The starting design is a 116-residue nanobody set against the Rho-binding antiterminator of a Saprospiraceae bacterium. Structures and outcomes here are all computed, with each mutation's effect inferred from a predicted complex rather than measured.

Target sequence: MPDRTPYRPISCSFYDELELAALQQRLCLVHFRDEEGGELRVQSRIRQLLTRDGEEFLQLDTGEWVRLDRLIAIDDKRLEHYC

Starting nanobody: EVKLVESGGGLVQPGGSLRLSCAASGSSSRMLYLGWYRQTPGKQRDLVADIDIDGKADYGDSVKGRFTISRDNTKNTVYLQMNSLKPEDTAVYYCYGVDDYMRNYWGQGTQVTVSS

Predicted complex (target, then binder):
């Protein structure tokens, strides 16, 4: 089994921000936690968004897929503010 | 656990060709995406090409028309045919994969050098 916690969907309005950023091909500062709990900040466009088996992911320009509940912020928009 | 093993890199003259291979071995999980990224010193890793399990390919702008990606699902292997190579294609090329559980995998990298 994967070594990840169960997925907790993010707010629809935060998801909408991600979709807009991806559509605009906007270069964002993507702040997120890796699977070991470390914080990473990557300058990247959101290459694509994907839903698979009830979980939602984004892909960075560097290739990595990040599950959306591991996001902390894109630029100055913080996930916690979109409850 | 899945391991990605690259082969086929090396030194080639401008205008030349190379063919890279990458085999995904280990776990029985299917690779949803397989592909190639490249990195030069001091720069962020960039997409070269990737291909999904249905064979739909996507290419970086600088390689369109020169590089062709393909995959063999029975061998869990991805291939990159690189034609009309230029000095700016010089980089470490990393095999990349994503399994059915959306886990990210990276190869160790293979050096491609395009030089006289």
């Amino acid at each position: 089994m994967p070594d990840r916690t169960p997925y907790r969907p993010i707010s629809c309005s935060f998801y909408d921000e991600l979709e807009l950023a991806a559509l605009q091909q906007r270069l964002c500062l993507v702040h997120f936690r890796d699977e070991e709990g470390g914080e990473l900040r990557v300058q990247s466009r959101i290459r694509q968004l994907l839903t698979r088996d009830g979980e939602e992911f984004l892909q960075l320009d560097t290739g990595e897929w990040v599950r959306l509940d591991r996001l902390i912020a894109i630029d100055d928009k913080r996930l916690e503010h979109y409850c | 656990e899945v391991k990605l093993v690259e082969s086929g890199g090396g030194l080639v003259q401008p205008g030349g060709s190379l063919r890279l291979s990458c085999a995904a071995s280990g776990s029985s999980s299917r690779m949803l995406y397989l592909g190639w990224y490249r990195q030069t010193p001091g720069k962020q890793r960039d997409l070269v090409a990737d291909i999904d399990i249905d064979g739909k390919a996507d290419y970086g702008d600088s390689v369109k028309g020169r590089f062709t990606i393909s995959r063999d699902n029975t061998k869990n292997t991805v291939y990159l045919q690189m034609n009309s190579l230029k000095p700016e294609d010089t980089a470490v090329y990393y095999c990349y994969g994503v399994d059915d559980y959306m886990r990210n995998y990276w190869g160790q990298g293979t050096q491609v050098t395009v030089s006289s």

Residues are numbered sequentially along each chain, not by an antibody scheme. The nanobody meets the target with both its loops and its framework. Its Y33, V98, M102 and N104 gather around the target's W65, while Y37, R45, Y96 and W106 cover the target's turn from T62 to E64. Salt bridges link the binder's D50 and D58 to the target's R47, and its D100 to the target's R52. Every mutation below is in the binder.

Does pairing D100->A with N104->R help or harm binding? It is predicted to harm it badly, and the variant finds no reliable pose. In CDR3, D100 had a salt bridge to the target's R52, while N104 lay against the target's E64 and hydrogen-bonded to the W65 backbone. Alanine cannot form that bridge and arginine may be too long for its site, but either could be responsible.

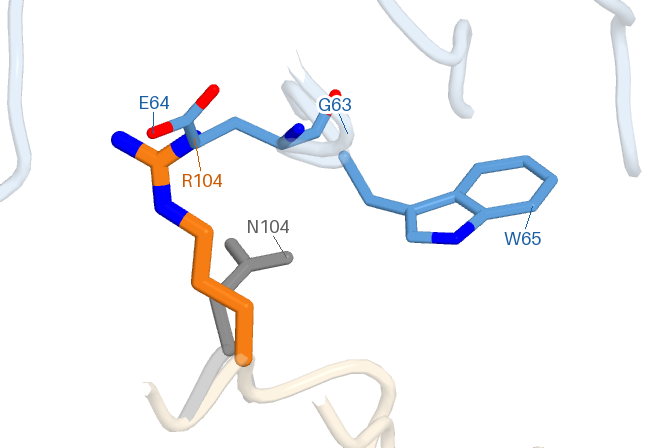
N104->R, laid onto the earlier design's pose beside the target's G63, E64 and W65, with the old side chain gray, the new one orange and the target blue. Only one of the repeated predictions is pictured each time, with dashes for its possible hydrogen bonds; the description keeps to bonds found in a majority of the models.

Does the Y33->F variant bind more weakly than the best design so far? No, it is predicted to bind more strongly, and the mutation is kept. This CDR1 ring rests against the target's W65 with or without its hydroxyl. Shedding a polar group may suit that hydrophobic surface, though the contacts show no clear cause.

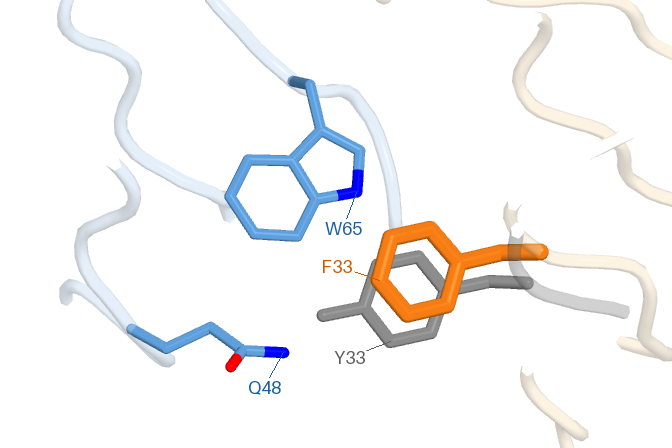
Y33->F with the target's Q48 and W65.

Is R30->G with Y96->H a gain, a loss or neutral? It is a large predicted gain, and both mutations carry forward. CDR1 position 30 has no steady contact before or after, although in the starting model its arginine sat near the target's like-charged R52. In CDR3, H96 still touches the target's G63 but lacks the tyrosine's hydrogen bonds to G63 and W65 in this model. The binder's W106 trades packing against the target's E64 for a hydrogen bond to it. Less repulsion or a better fit for the smaller ring could contribute, but the two cannot be separated.

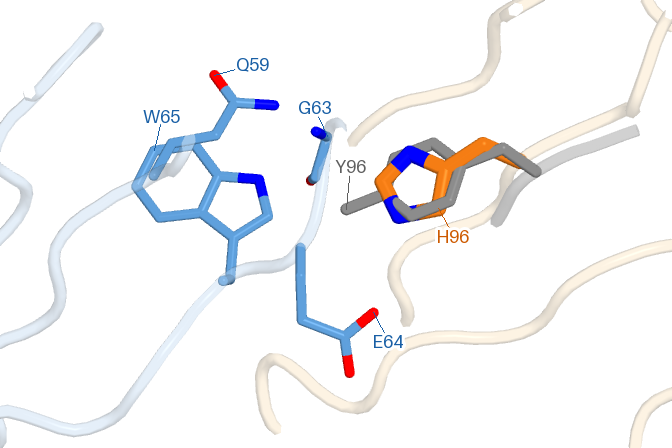
Y96->H with the target's Q59, G63, E64 and W65.

Are D54->G, V98->A and R103->F together deleterious? No, they are predicted to be advantageous, and all three join the best design so far. In CDR3, R103 only grazed the target's P2, whereas phenylalanine settles against P2, R4 and E35. A98 gives up most of valine's contact with the target's W65, and CDR2 position 54 stays off the interface. The binder's D50 also gains a hydrogen bond to the target's Q59. The new ring packing is a plausible cause, though it is not tested alone.

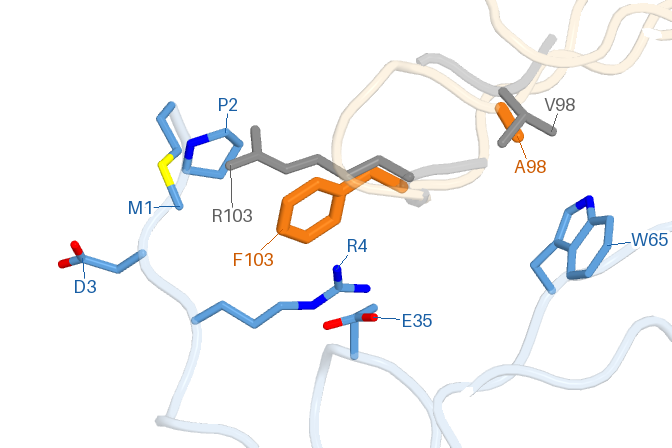
R103->F and V98->A with the target's M1 to R4, E35 and W65.

What does N104->W do to affinity? It sharply reduces predicted affinity, leaving no dependable pose. The asparagine fitted against the target's E64 and W65 and hydrogen-bonded to the W65 backbone. A bulky indole probably cannot reproduce that bond in the same space.

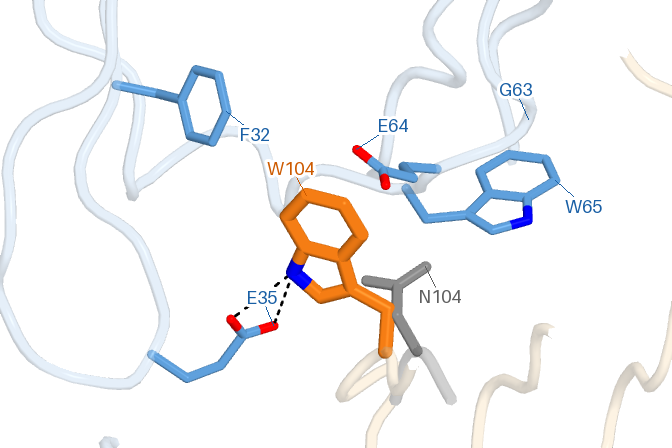
N104->W with the target's F32, E35, G63, E64 and W65.

Do L32->N and N104->K help or harm? The prediction is severe harm, again without a credible pose. L32, in CDR1, had offered a hydrophobic surface to the target's R52. Lysine at 104 might seem a good partner for the target's E64, but it replaces the amide that bonded to the backbone. Blame is unresolved, though every larger residue tried at 104 has come with the same collapse.

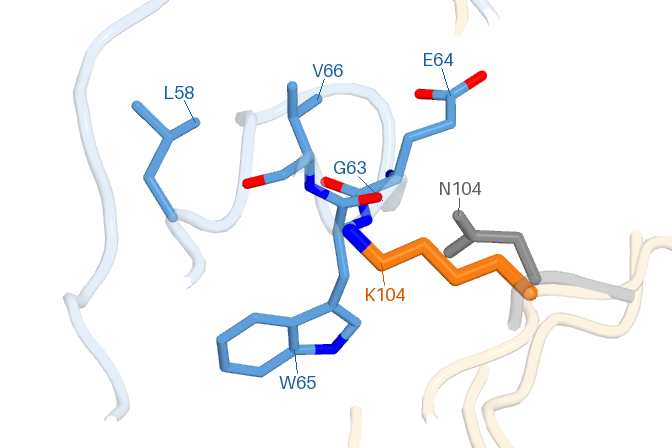
N104->K, laid onto the earlier design's pose, with the target's L58 and G63 to V66.

Is binding poorer with L32->W, D58->P and F103->W? Yes, the modelled binding is weaker. W32 still leans on the target's R52, and W103 touches the target's P2, D3 and E35 but leaves R4. Proline at CDR2 position 58 loses the salt bridge to the target's R47, and the binder's N104 loses its packing with W65. The bigger rings may disturb the fit, but no mutation can be singled out.

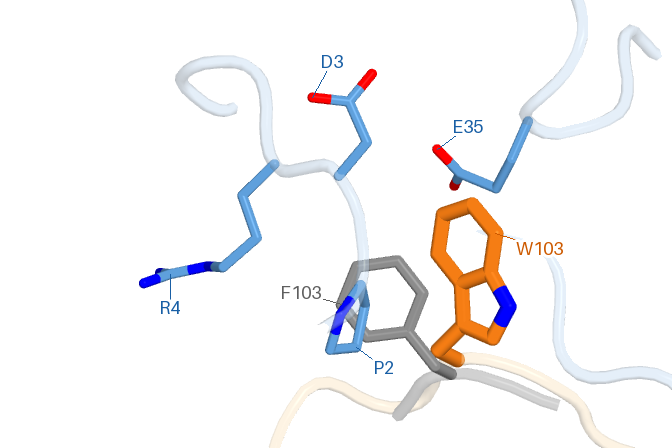
F103->W with the target's P2, D3, R4 and E35.

Gain, loss or neutral for D58->W with D100->E? The pair is predicted to be neutral and is not kept. W58 drops the bridge to the target's R47 and only brushes Q48, while the binder's D50 loses its own R47 bridge. E100 keeps the backbone hydrogen bond to the target's R52 but not the salt bridge. These charge pairs seem to matter less than they appear to.

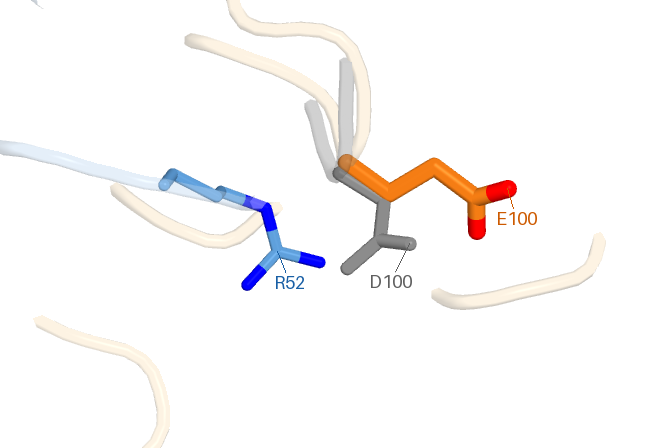
D100->E with the target's R52.

Is S29->A with D58->W detrimental? No, predicted binding is about the same. CDR1 position 29 makes no lasting contact as either residue. Tryptophan at 58 again gives up the salt bridge, merely skimming the target's R47 and Q48 at no evident cost.

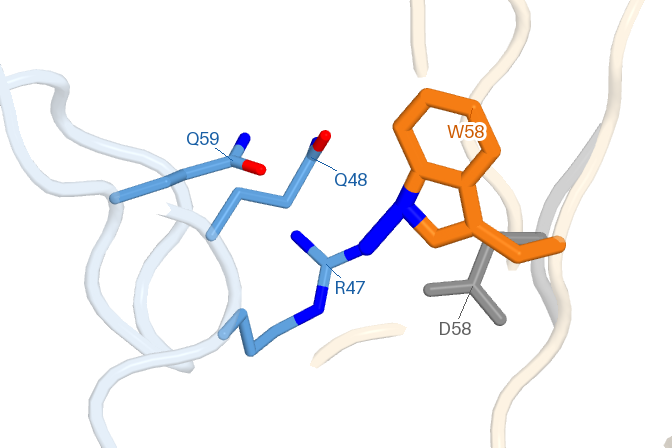
D58->W with the target's R47, Q48 and Q59.

How do F33->I, H96->Y and F103->R affect affinity? They greatly lower it in the prediction. F33 by now reaches the target's L50 as well as W65, and isoleucine holds only W65. R103 keeps the target's E35 but loses P2 and R4. At 96, both rings touch the target's G63 and bond to its backbone. The binder's Y37, Q44 and R45 each lose a hydrogen bond too, suggesting a wider loosening.

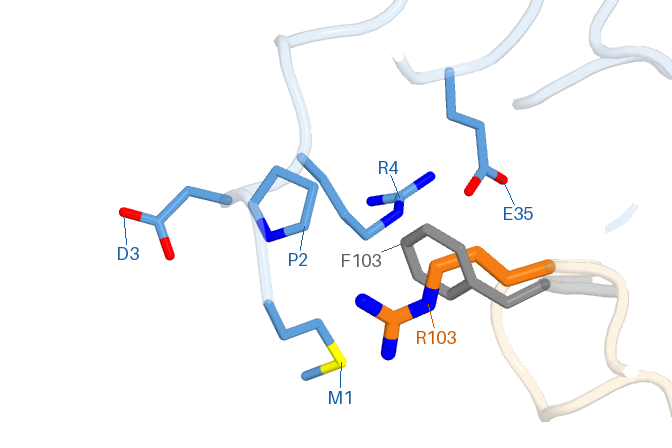
F103->R with the target's M1 to R4 and E35.

Does F33->L with D58->F help or harm? It does substantial harm to computed binding. Leucine touches the target's W65 but misses L50, and F58 hardly reaches the target's R47. The binder's H96 also loses its packing with G63. Since the bridge from 58 has been lost harmlessly before, suspicion leans toward the missing ring at 33.

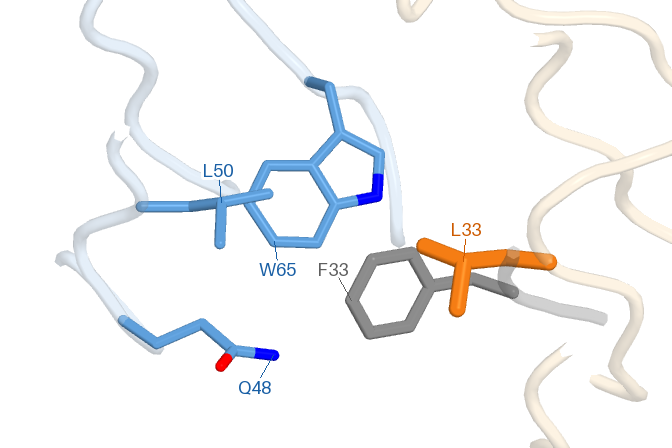
F33->L with the target's Q48, L50 and W65.

Does D58->W with D100->Q weaken binding? No, it is expected to be comparable. W58 lies against the target's Q48, and uncharged Q100 retains the backbone hydrogen bond to the target's R52. Glutamine gives up the salt bridge but also removes a like charge near the target's D53, so those effects may offset each other.

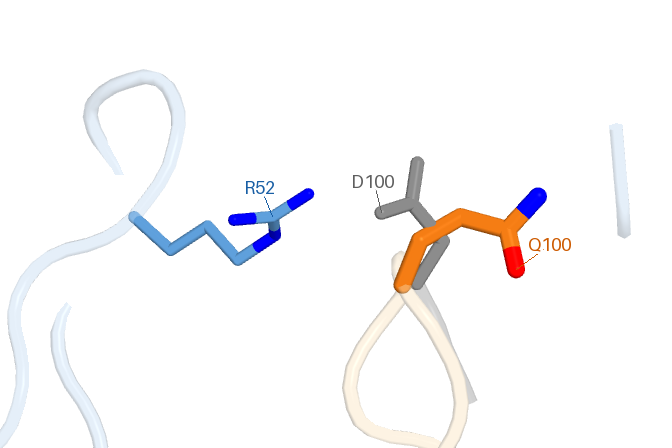
D100->Q with the target's R52.

Is L32->E a gain, a loss or neutral? It is a predicted loss. The glutamate stays against the target's R52 and forms a salt bridge with it, but the binder's D100 loses its bridge to the same arginine. The design apparently just swaps one charge pair for another while giving up leucine's hydrophobic surface.

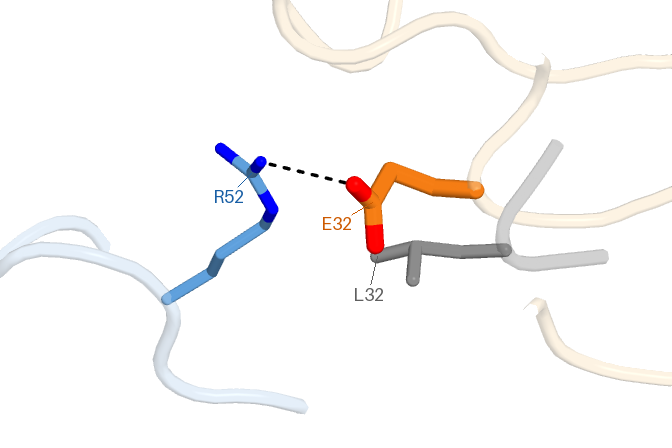
L32->E with the target's R52.

Is the combination of F33->L, D58->E and Y101->F deleterious? Yes, modelled binding declines. E58 preserves the bridge to the target's R47. In CDR3, F101 preserves tyrosine's contact with the target's M1 and its backbone bond to R4. L33 again misses the target's L50, and the binder's D50 and H96 lose their bond to Q59 and packing with G63, respectively. Position 33 is the likeliest cause, though not isolated.

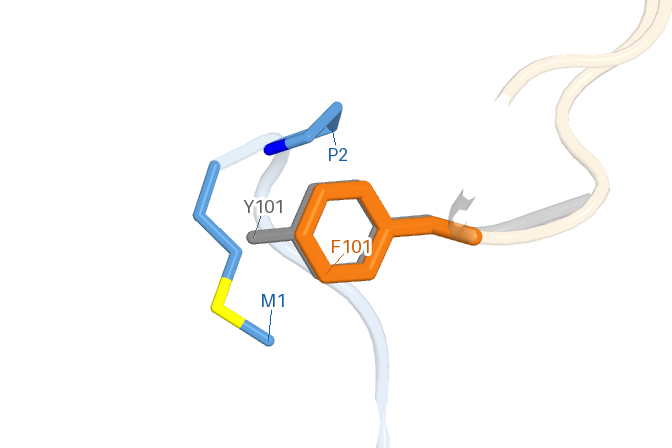
Y101->F with the target's M1 and P2.

What happens to affinity with F33->I, H96->Y and D100->E? Predicted affinity falls steeply. I33 loses the target's L50, Y96 keeps its hold on the target's G63, and E100 loses the salt bridge to R52. The binder's N104 also stops packing with W65. Glutamate at 100 was tolerated earlier, which points toward the other two mutations, a pair shared with an earlier steep drop.

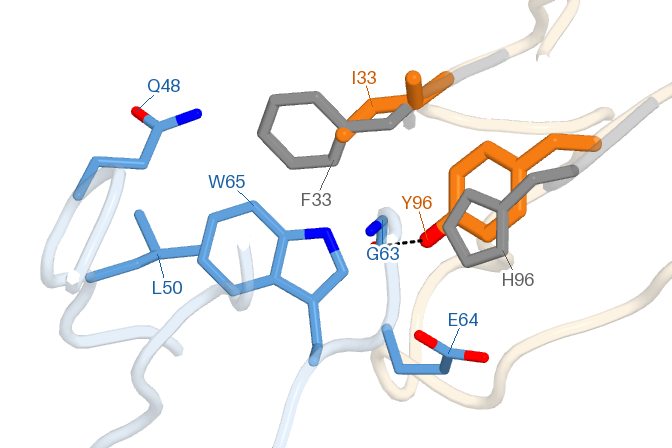
H96->Y and F33->I with the target's Q48, L50, G63, E64 and W65.

Do F33->Y and Y101->H help or harm? Neither, really, according to the prediction. Y33 keeps the target's W65 but not L50, while H101 keeps the backbone bond to the target's R4 but leaves M1. Phenylalanine's earlier edge over tyrosine does not show here, and the contacts do not say why. Losing L50 is evidently tolerable in this variant, so an aromatic ring against W65 may matter more.

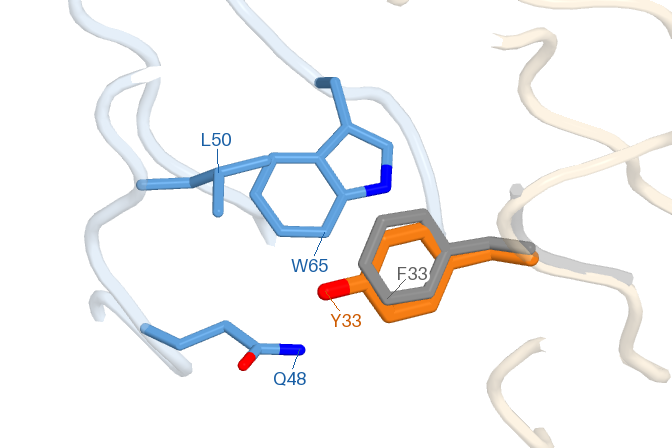
F33->Y with the target's Q48, L50 and W65.

Does D58->W alone make a weaker binder? No, predicted binding is comparable, and the aspartate stays. Tryptophan exchanges the salt bridge to the target's R47 for contact with Q48, and the binder's Y37 loses its hydrogen bond to R47. With no other mutation involved, this is the clearest sign that position 58 can do without its charge.

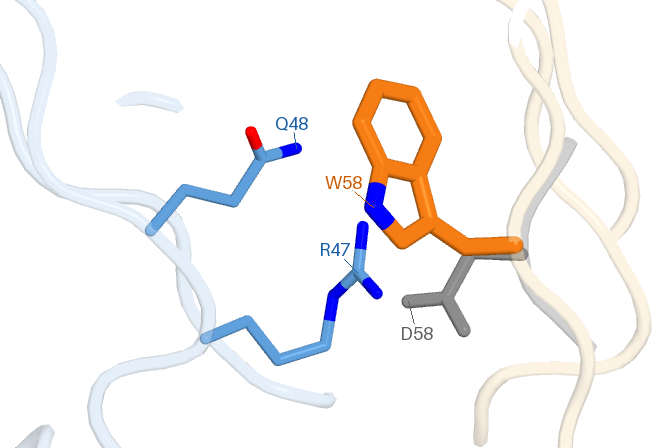
D58->W with the target's R47 and Q48.

The best design overall carries R30->G, Y33->F, D54->G, Y96->H, V98->A and R103->F. It has a confidently modelled interface and is predicted to bind far better than the start.

Final nanobody: EVKLVESGGGLVQPGGSLRLSCAASGSSSGMLFLGWYRQTPGKQRDLVADIDIGGKADYGDSVKGRFTISRDNTKNTVYLQMNSLKPEDTAVYYCHGADDYMFNYWGQGTQVTVSS

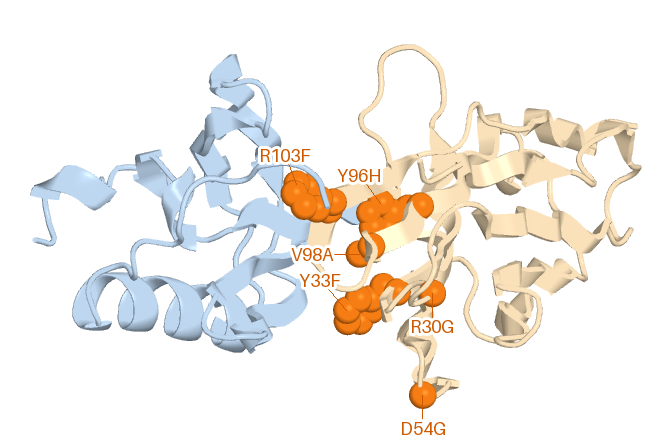
The final complex, with the target pale blue, the binder pale orange and side chains that differ from the start as orange spheres.

The predictions favor a binder that closely surrounds the target's W65. That means an aromatic ring at 33, preferably phenylalanine, and asparagine at 104 to bond with the W65 backbone. The binder's M102, never varied, lies against the target's L50, R52, F57 and W65. Its Y37, Q44, R45 and W106, also unchanged, cover the target's T62 to E64. Histidine at 96 beside the target's G63, and phenylalanine at 103 against P2, R4 and E35, belong to the favored designs, though neither was tested alone.

Around the target's arginines, the predictions ask less of charge than one might expect. Leucine at 32 is preferred to glutamate against R52, position 58 accepts tryptophan, and position 100 tolerates glutamate or glutamine alongside that tryptophan. They argue against larger side chains at 104, against an acid at 32 and, on the evidence of combined mutations, against aliphatic residues at 33.